Substitutions in a minibinder against an Algoriphagus NlpE-like protein

A leucine on a target loop stands out at this site, its greasy side chain touched by two helices of the starting binder. The target is an NlpE-like protein from Algoriphagus, possibly just one domain of it, and the binder has 64 residues. Nothing here has been made or assayed; all structures and binding effects are computed.

Target: MRKYGYFIIVALAIVSCAKQNDELARYLFNENPDISFLLVIPNAGCTECITTVEEFVSVNKQEINQGIIVFTGKISKKNIGRLGFTFDDKNIYLDTSSYFLRENFLTVYPLIIYKNGFDFRIEEISPNNPEALDSLKYVLEVN

Starting binder: PPSDADEDRLGDMLVALFDALVAGDNEQALIRGRDTLRHMDEAGIEDPNIREVVEEIVRELEAQ

This is the structural model for those sequences.
């Protein structure tokens, strides 16, 4: 029994940015000590949010190598290619087990995960957090 | 094969399901979860990862 149903209450904690022990995020930061963020892109959910983030990534491709783009859910080689990446680019991660989808209990918005010492901070790119992507743009410009 | 409109509708339904879960509205979450699975079946959307997650949500809500 692979339960996360009991943890519907935990979904509220995820929305409050309380999910700071995400093992895949920690693994990616540990394996890539020079990156400062993960950008998690679901295959389905808020279409306008997803499209906005995909456009942001395409326009900022040169600077986005400061982080890793994580594609979660159903993986589309065609869509990744359309954004200007290949499956073997070092700045992308294919979440083929859909870890972020399952651990966030239905990821419908793109997420930014910032390294924060031994923990990390999660920002949802959604209508309720319209400044999230502007903050990332500032991070890209400072470095 | 599902149309672009069928995929967009899936996205909207997933957002609505998420909103119900965040609000703690378990009755709406159950309805919306079941509707999502029915839409995937009727539209022929094959996304095993989304299906498994939504099925688990529905199963847990039904157990309450």
């Amino acid at each position: 029994m692979r339960k996360y149903g009991y943890f519907i209450i935990v979904a509220l904690a995820i929305v409050s940015c309380a999910k700071q022990n995400d093992e895949l995020a920690r693994y990616l930061f540990n394996e890539n000590p020079d990156i400062s963020f993960l950008l998690v892109i679901p295959n389905a959910g808020c279409t306008e949010c997803i499209t906005t983030v995909e456009e942001f990534v395409s326009v900022n491709k040169q600077e986005i190598n400061q982080g890793i783009i994580v594609f979660t859910g159903k993986i589309s080689k065609k869509n990744i290619g359309r954004l200007g990446f290949t499956f073997d680019d070092k700045n992308i991660y294919l979440d083929t087990s859909s870890y972020f989808l399952r651990e966030n209990f239905l990821t419908v918005y793109p997420l930014i995960i910032y390294k924060n010492g031994f923990d990390f901070r999660i920002e949802e790119i959604s209508p309720n957090n319209p400044e999230a992507l502007d903050s990332l743009k500032y991070v890209l410009e400072v470095n | 094969p599902p149309s672009d409109a069928d995929e967009d509708r899936l996205g909207d339904m997933l957002v609505a399901l998420f909103d119900a879960l965040v609000a703690g509205d378990n009755e709406q979450a159950l309805i919306r979860g079941r509707d999502t699975l029915r839409h995937m079946d009727e539209a022929g959307i094959e996304d095993p990862n989304i299906r498994e997650v939504v099925e688990e949500i529905v199963r847990e809500l039904e157990a309450q």

That leucine is Leu106, which meets the binder's Leu14 and Leu17 in helix 1 and Val53 in helix 3. Each mutant is compared with the parent sequence, meaning the best binder so far, and its substitutions carry forward only where stated.

1. E52S with E60I is predicted to bind far worse, and no reliable pose emerges. Both sit in helix 3, where Glu52 forms a salt bridge with target Arg102 and Glu60 has no steady contact. Serine cannot replace that charge pair, though either substitution could be responsible.

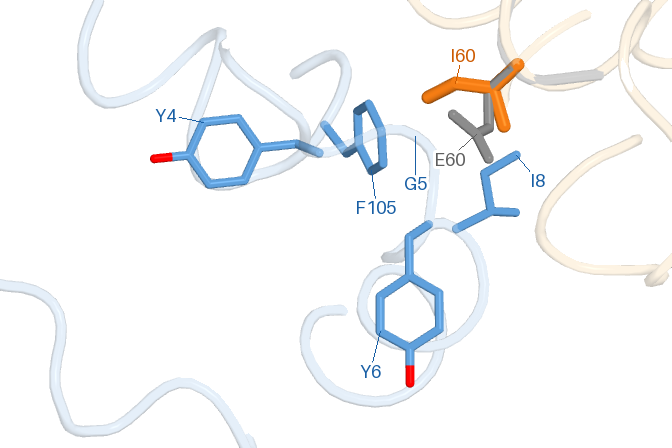
E60I laid onto the parent's pose near target Tyr6, Ile8 and Phe105, with the old side chain gray, the new one orange and target residues blue. Each close-up shows one of several predicted models, with close polar atoms joined by dashes; the text goes by what most predictions agree on, which may be fewer bonds.

2. For N49S with E56Q, the predicted effect is strongly negative. In helix 3, Asn49 hydrogen-bonds to target Ser98 and Arg102, while Glu56 has no steady partner. The mutant shortens one side chain and neutralizes the other, but its placement is too uncertain to tell which matters.

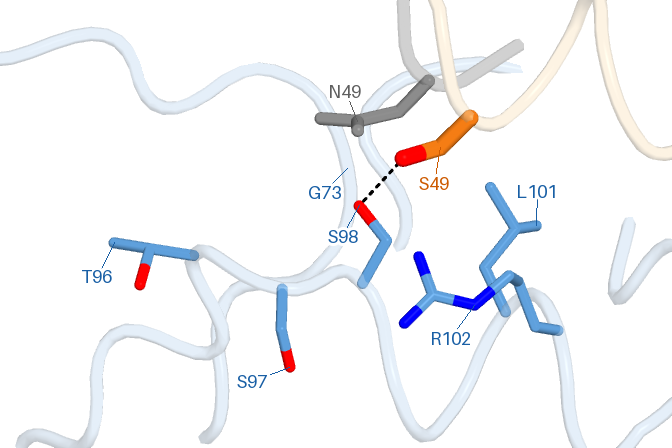
N49S with target Ser98, Leu101 and Arg102.

3. D47E plus I57L is predicted to bind much more weakly, with no dependable pose. Loop residue Asp47 hydrogen-bonds to target Asn43 and lies against Lys74; Ile57 in helix 3 rests on target Phe105. Both substitutions preserve chemistry, so length or branching may be the issue.

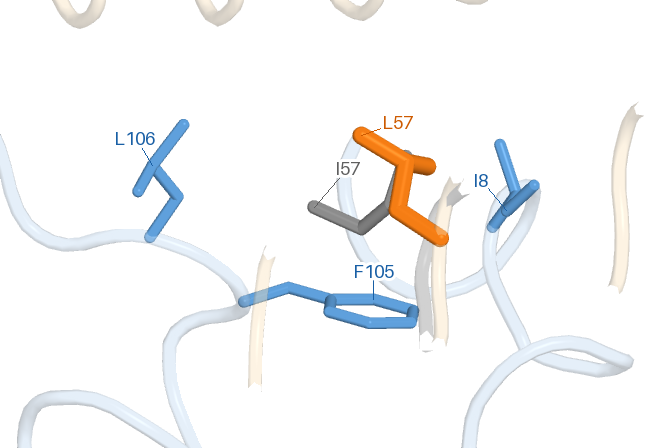
I57L overlaid on the parent's pose beside target Phe105 and Leu106.

4. Combining G11N, E52M and E60Q has a large negative predicted effect and leaves the pose unresolved. Gly11 in helix 1 grazes target Gly45, so asparagine may crowd it. Methionine also removes the charge that pairs with target Arg102, and Glu60 has no steady contact to lose.

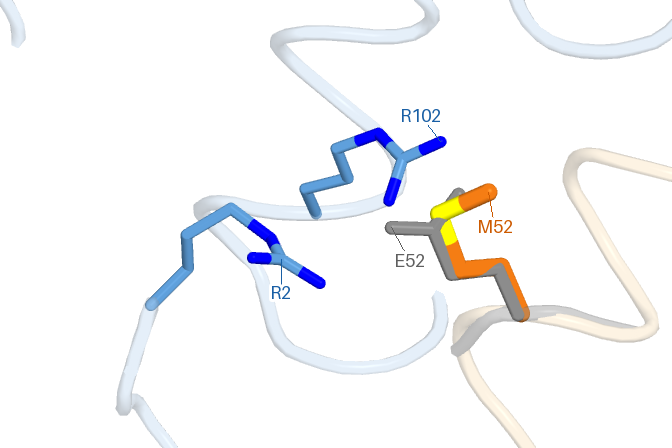
E52M placed on the parent's pose near target Arg2 and Arg102.

5. E60A alone is predicted to bind far worse. The binder adopts a different pose, in which this previously unengaged helix 3 position touches target Val108 and Tyr109. The contacts do not explain why it moves.

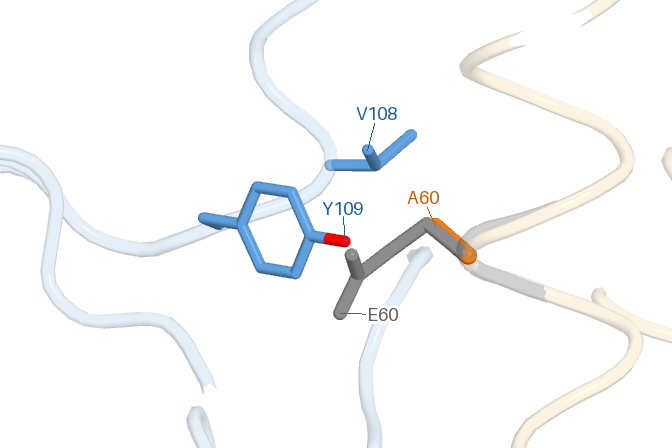
E60A with target Val108 and Tyr109, the old binder laid onto the new pose.

6. The V15K mutant is predicted to bind much more weakly and cannot be placed with confidence. Val15 in helix 1 nestles against target Gly45, Cys46 and Val108. A long, charged lysine probably fits poorly on that largely nonpolar patch.

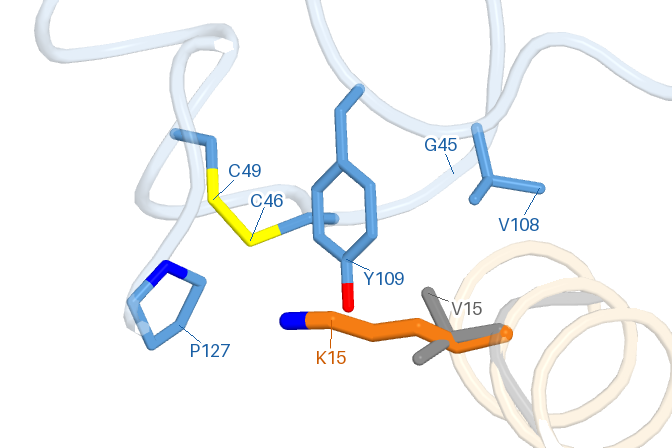
V15K superimposed on the parent's pose near target Gly45, Cys46 and Val108.

7. F18Y with I50T is predicted to bind better and becomes the parent sequence. In helix 1, Tyr18 keeps phenylalanine's contacts with target Val108 and Tyr109, adds Leu106, and hydrogen-bonds to Glu124. Thr50 in helix 3 only brushes target Asn43, where isoleucine also brushed Ala44 and Leu101, and binder Asn49 loses its bond to Arg102. The new hydroxyl plausibly helps, but it is not tested separately.

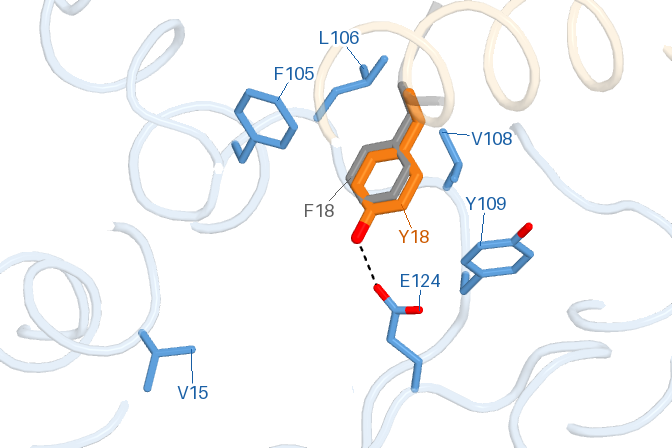
F18Y among target Leu106, Val108, Tyr109 and Glu124.

8. The predicted effect of P1S, V22E and N49P is positive, and all three carry forward. The pose shifts: Glu22 in helix 1 lies against target Phe105, where valine only grazed target Ala11, and Pro49 trades asparagine's bond to Ser98 for contact with target Gly73. Binder Asp47 loses its bond to Asn43, and position 1 stays unengaged. Proline often suits the start of a helix, but the credit cannot be divided.

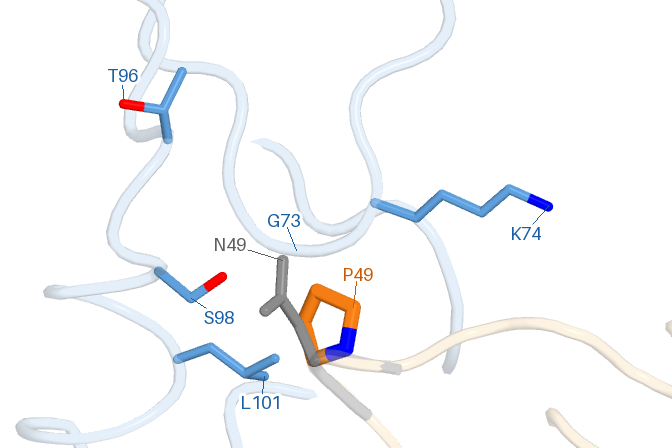
N49P near target Gly73, Lys74 and Ser98.

9. Y18M with E52G is predicted to bind far worse, yielding no trustworthy pose. Methionine lacks the ring that covers target Leu106, Val108 and Tyr109 and the hydroxyl that reaches Glu124. Glu52 has no steady contact in this parent, but glycine could loosen helix 3.

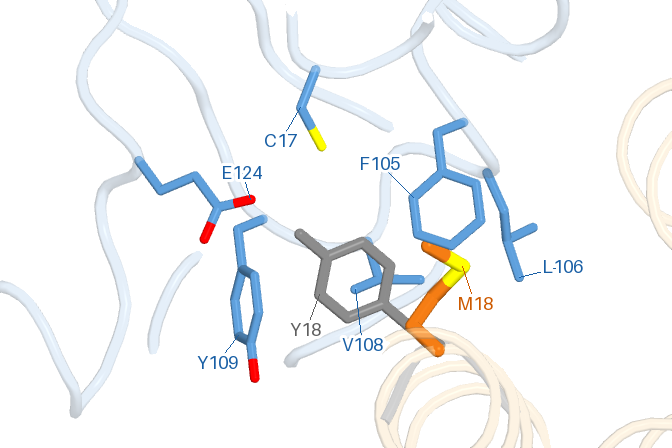
Y18M laid onto the parent's pose by target Val108, Tyr109 and Glu124.

10. On its own, G11F has a strongly negative predicted effect, and the pose becomes uncertain. Glycine lets helix 1 pass close to target Gly45, likely leaving little room for a ring. Crowding would also fit the earlier mutant containing G11N.

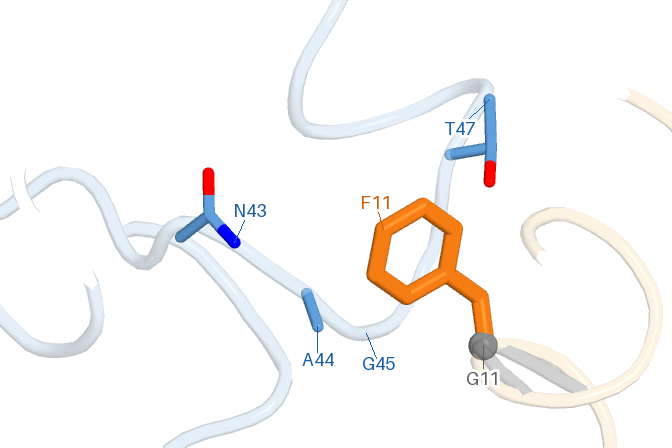
G11F overlaid on the parent's pose near target Ala44, Gly45 and Thr47.

11. Together, E46K, E52L and L61V are predicted to bind much more weakly, with no settled placement. Loop residue Glu46 makes a backbone hydrogen bond to target Lys74, which lysine could keep in principle, though the like charges may repel. Glu52 and Leu61 in helix 3 have no steady contacts, so the cause is unclear.

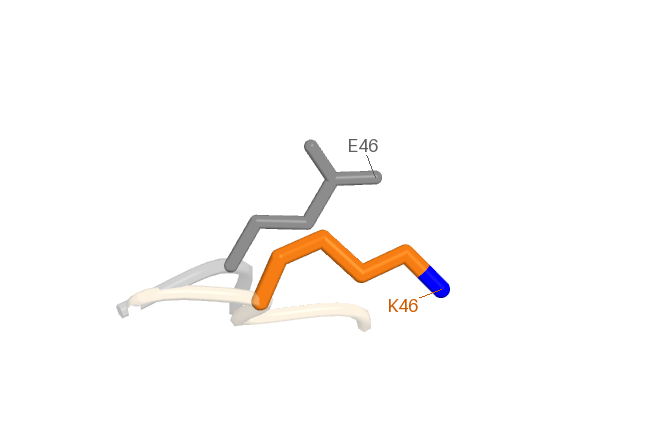
E46K placed on the parent's pose, with no target residue near enough to draw.

12. Y18R is predicted to bind more tightly and becomes the parent sequence. Arginine keeps the contacts with target Leu106, Val108 and Tyr109, adds Asn104, and turns the hydrogen bond to Glu124 into a salt bridge. Its long stem and charged tip appear to suit a greasy patch bordered by an acid. Elsewhere, binder Glu22 bonds to Asn104, Pro49 touches Lys74 and Glu56 pairs with Arg102, while Leu17 and Ile57 leave Leu106.

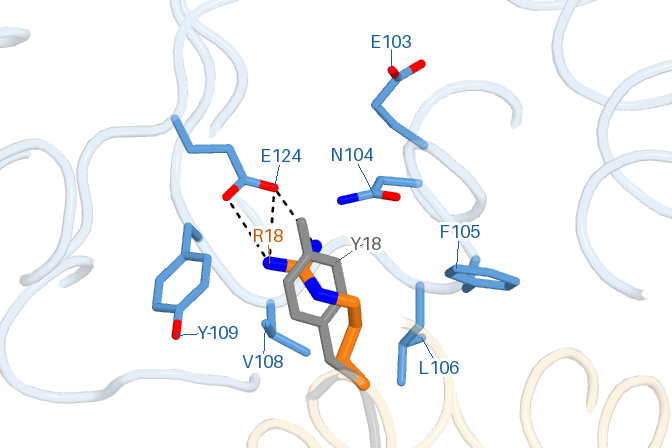
Y18R with target Asn104, Leu106, Val108, Tyr109 and Glu124.

13. The mutant with E22K, T36I and D47E is predicted to bind worse. Lys22 gives up the bond to target Asn104 and only skims Phe105. Glu47 swaps contact with target Lys74 for a bond to Asn43, and position 36 in helix 2 remains unengaged. Binder Arg18 also leaves Asn104 and Glu46 loses its bond to Lys74, losses that seemingly outweigh the packing gained by Val15 and Leu17.

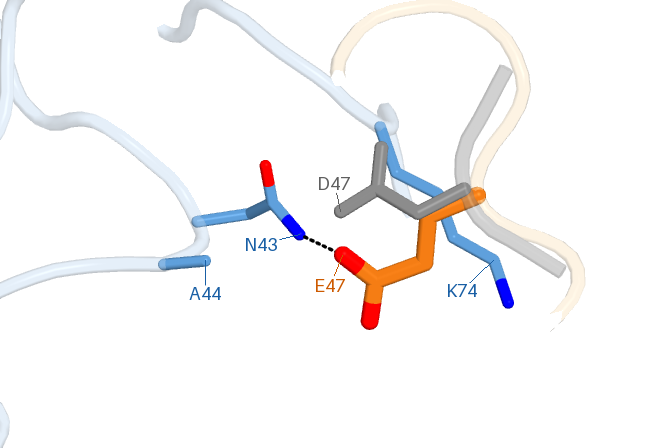
D47E beside target Asn43, Ala44 and Lys74.

14. N26R plus E56I has a negative predicted effect. Position 26 in helix 2 has no steady contact either way, whereas Ile56 forfeits the salt bridge to target Arg102, the likelier cause. Binder Leu17 and Ile57 return to target Leu106, but Arg18 and Glu22 both let go of Asn104.

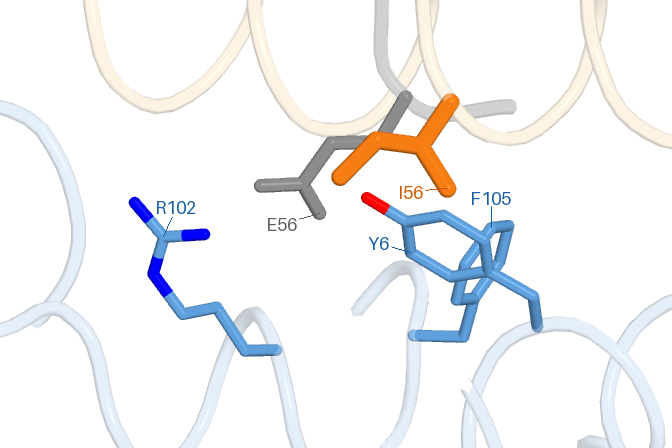
E56I near target Arg102 and Phe105.

15. Q64M is predicted to bind about as well as the parent sequence, which stays. Neither side chain at the binder's C-terminus makes steady contact with the target.

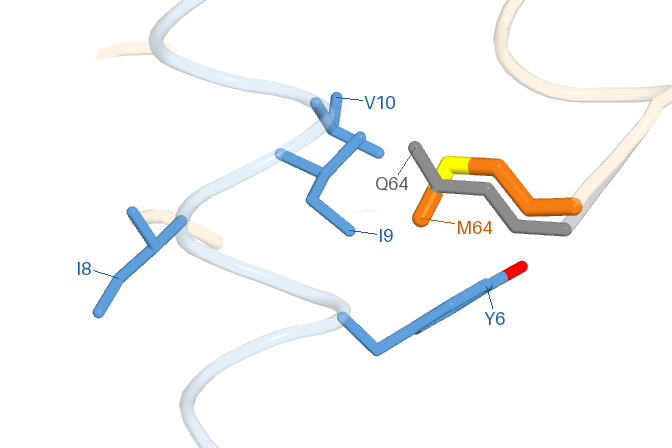
Q64M near target Tyr6, Ile8, Ile9 and Val10.

16. With R18M alone, the binder is predicted to bind more weakly. Methionine still touches target Leu106 and Val108 but loses Asn104, Tyr109 and the Glu124 salt bridge. Binder Glu22 leaves Asn104 and sits near the like-charged Glu124, Glu56 loses Arg102 and Leu21 loses Phe105, although Leu17 and Asp47 regain earlier contacts. Arginine's charge may therefore both anchor helix 1 and offset the neighboring acids.

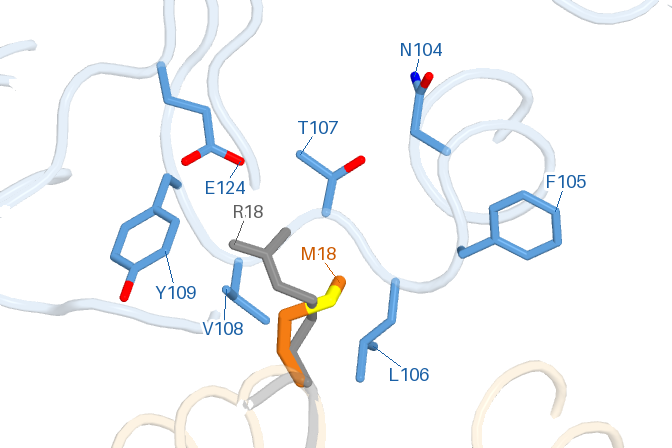
R18M with target Leu106, Val108, Tyr109 and Glu124.

17. For V53I with E60G, the predicted effect is roughly neutral, and neither is kept. Ile53 covers target Leu101, Arg102 and Leu106 just as valine does, suggesting room for an extra carbon, while binder Asp47 switches from Lys74 to Asn43. Position 60 stays unengaged, and the contacts do not say why glycine is tolerated here when alanine was not in the starting binder.

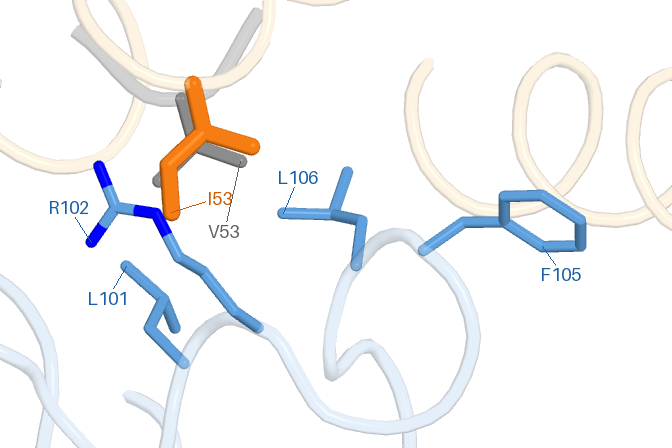
V53I against target Leu101, Arg102 and Leu106.

The best design overall is mutant 12, which carries P1S, F18R, V22E, N49P and I50T. It is predicted to bind far better than the starting binder, with a confidently modelled interface.

Final binder: SPSDADEDRLGDMLVALRDALEAGDNEQALIRGRDTLRHMDEAGIEDPPTREVVEEIVRELEAQ

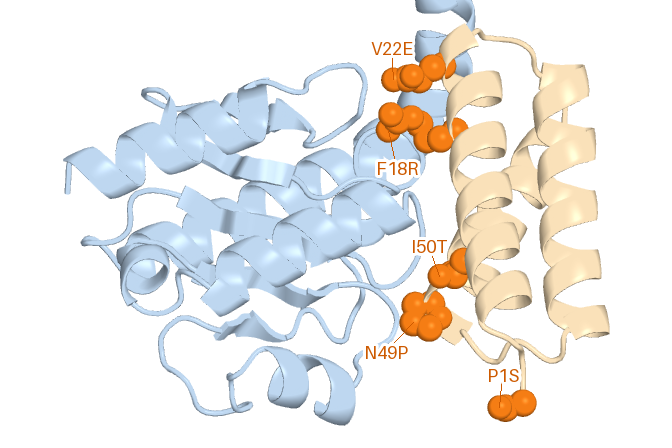
The final complex, with the target pale blue, the binder pale orange and side chains that differ from the start as orange spheres.

The predictions favor a nonpolar center with polar partners around it. Binder Leu14, Val15, Leu21 and Val53 cover target Ala44, Cys46, Leu101, Phe105, Leu106 and Val108. The clearest preference is at binder position 18, for a side chain that lies across Leu106, Val108 and Tyr109 and offers Glu124 a polar tip, with arginine ahead of tyrosine and methionine.

On evidence from combined substitutions, the predictions also favor Glu22 facing target Asn104, Glu46, Asp47 and Pro49 around target Gly73 and Lys74, and glutamates at 52 and 56, both of which pair with target Arg102 in the final model. They argue against bulk at binder position 11, lysine at 15 and a purely nonpolar side chain at 18, and they urge caution with replacing the acids that face Arg102.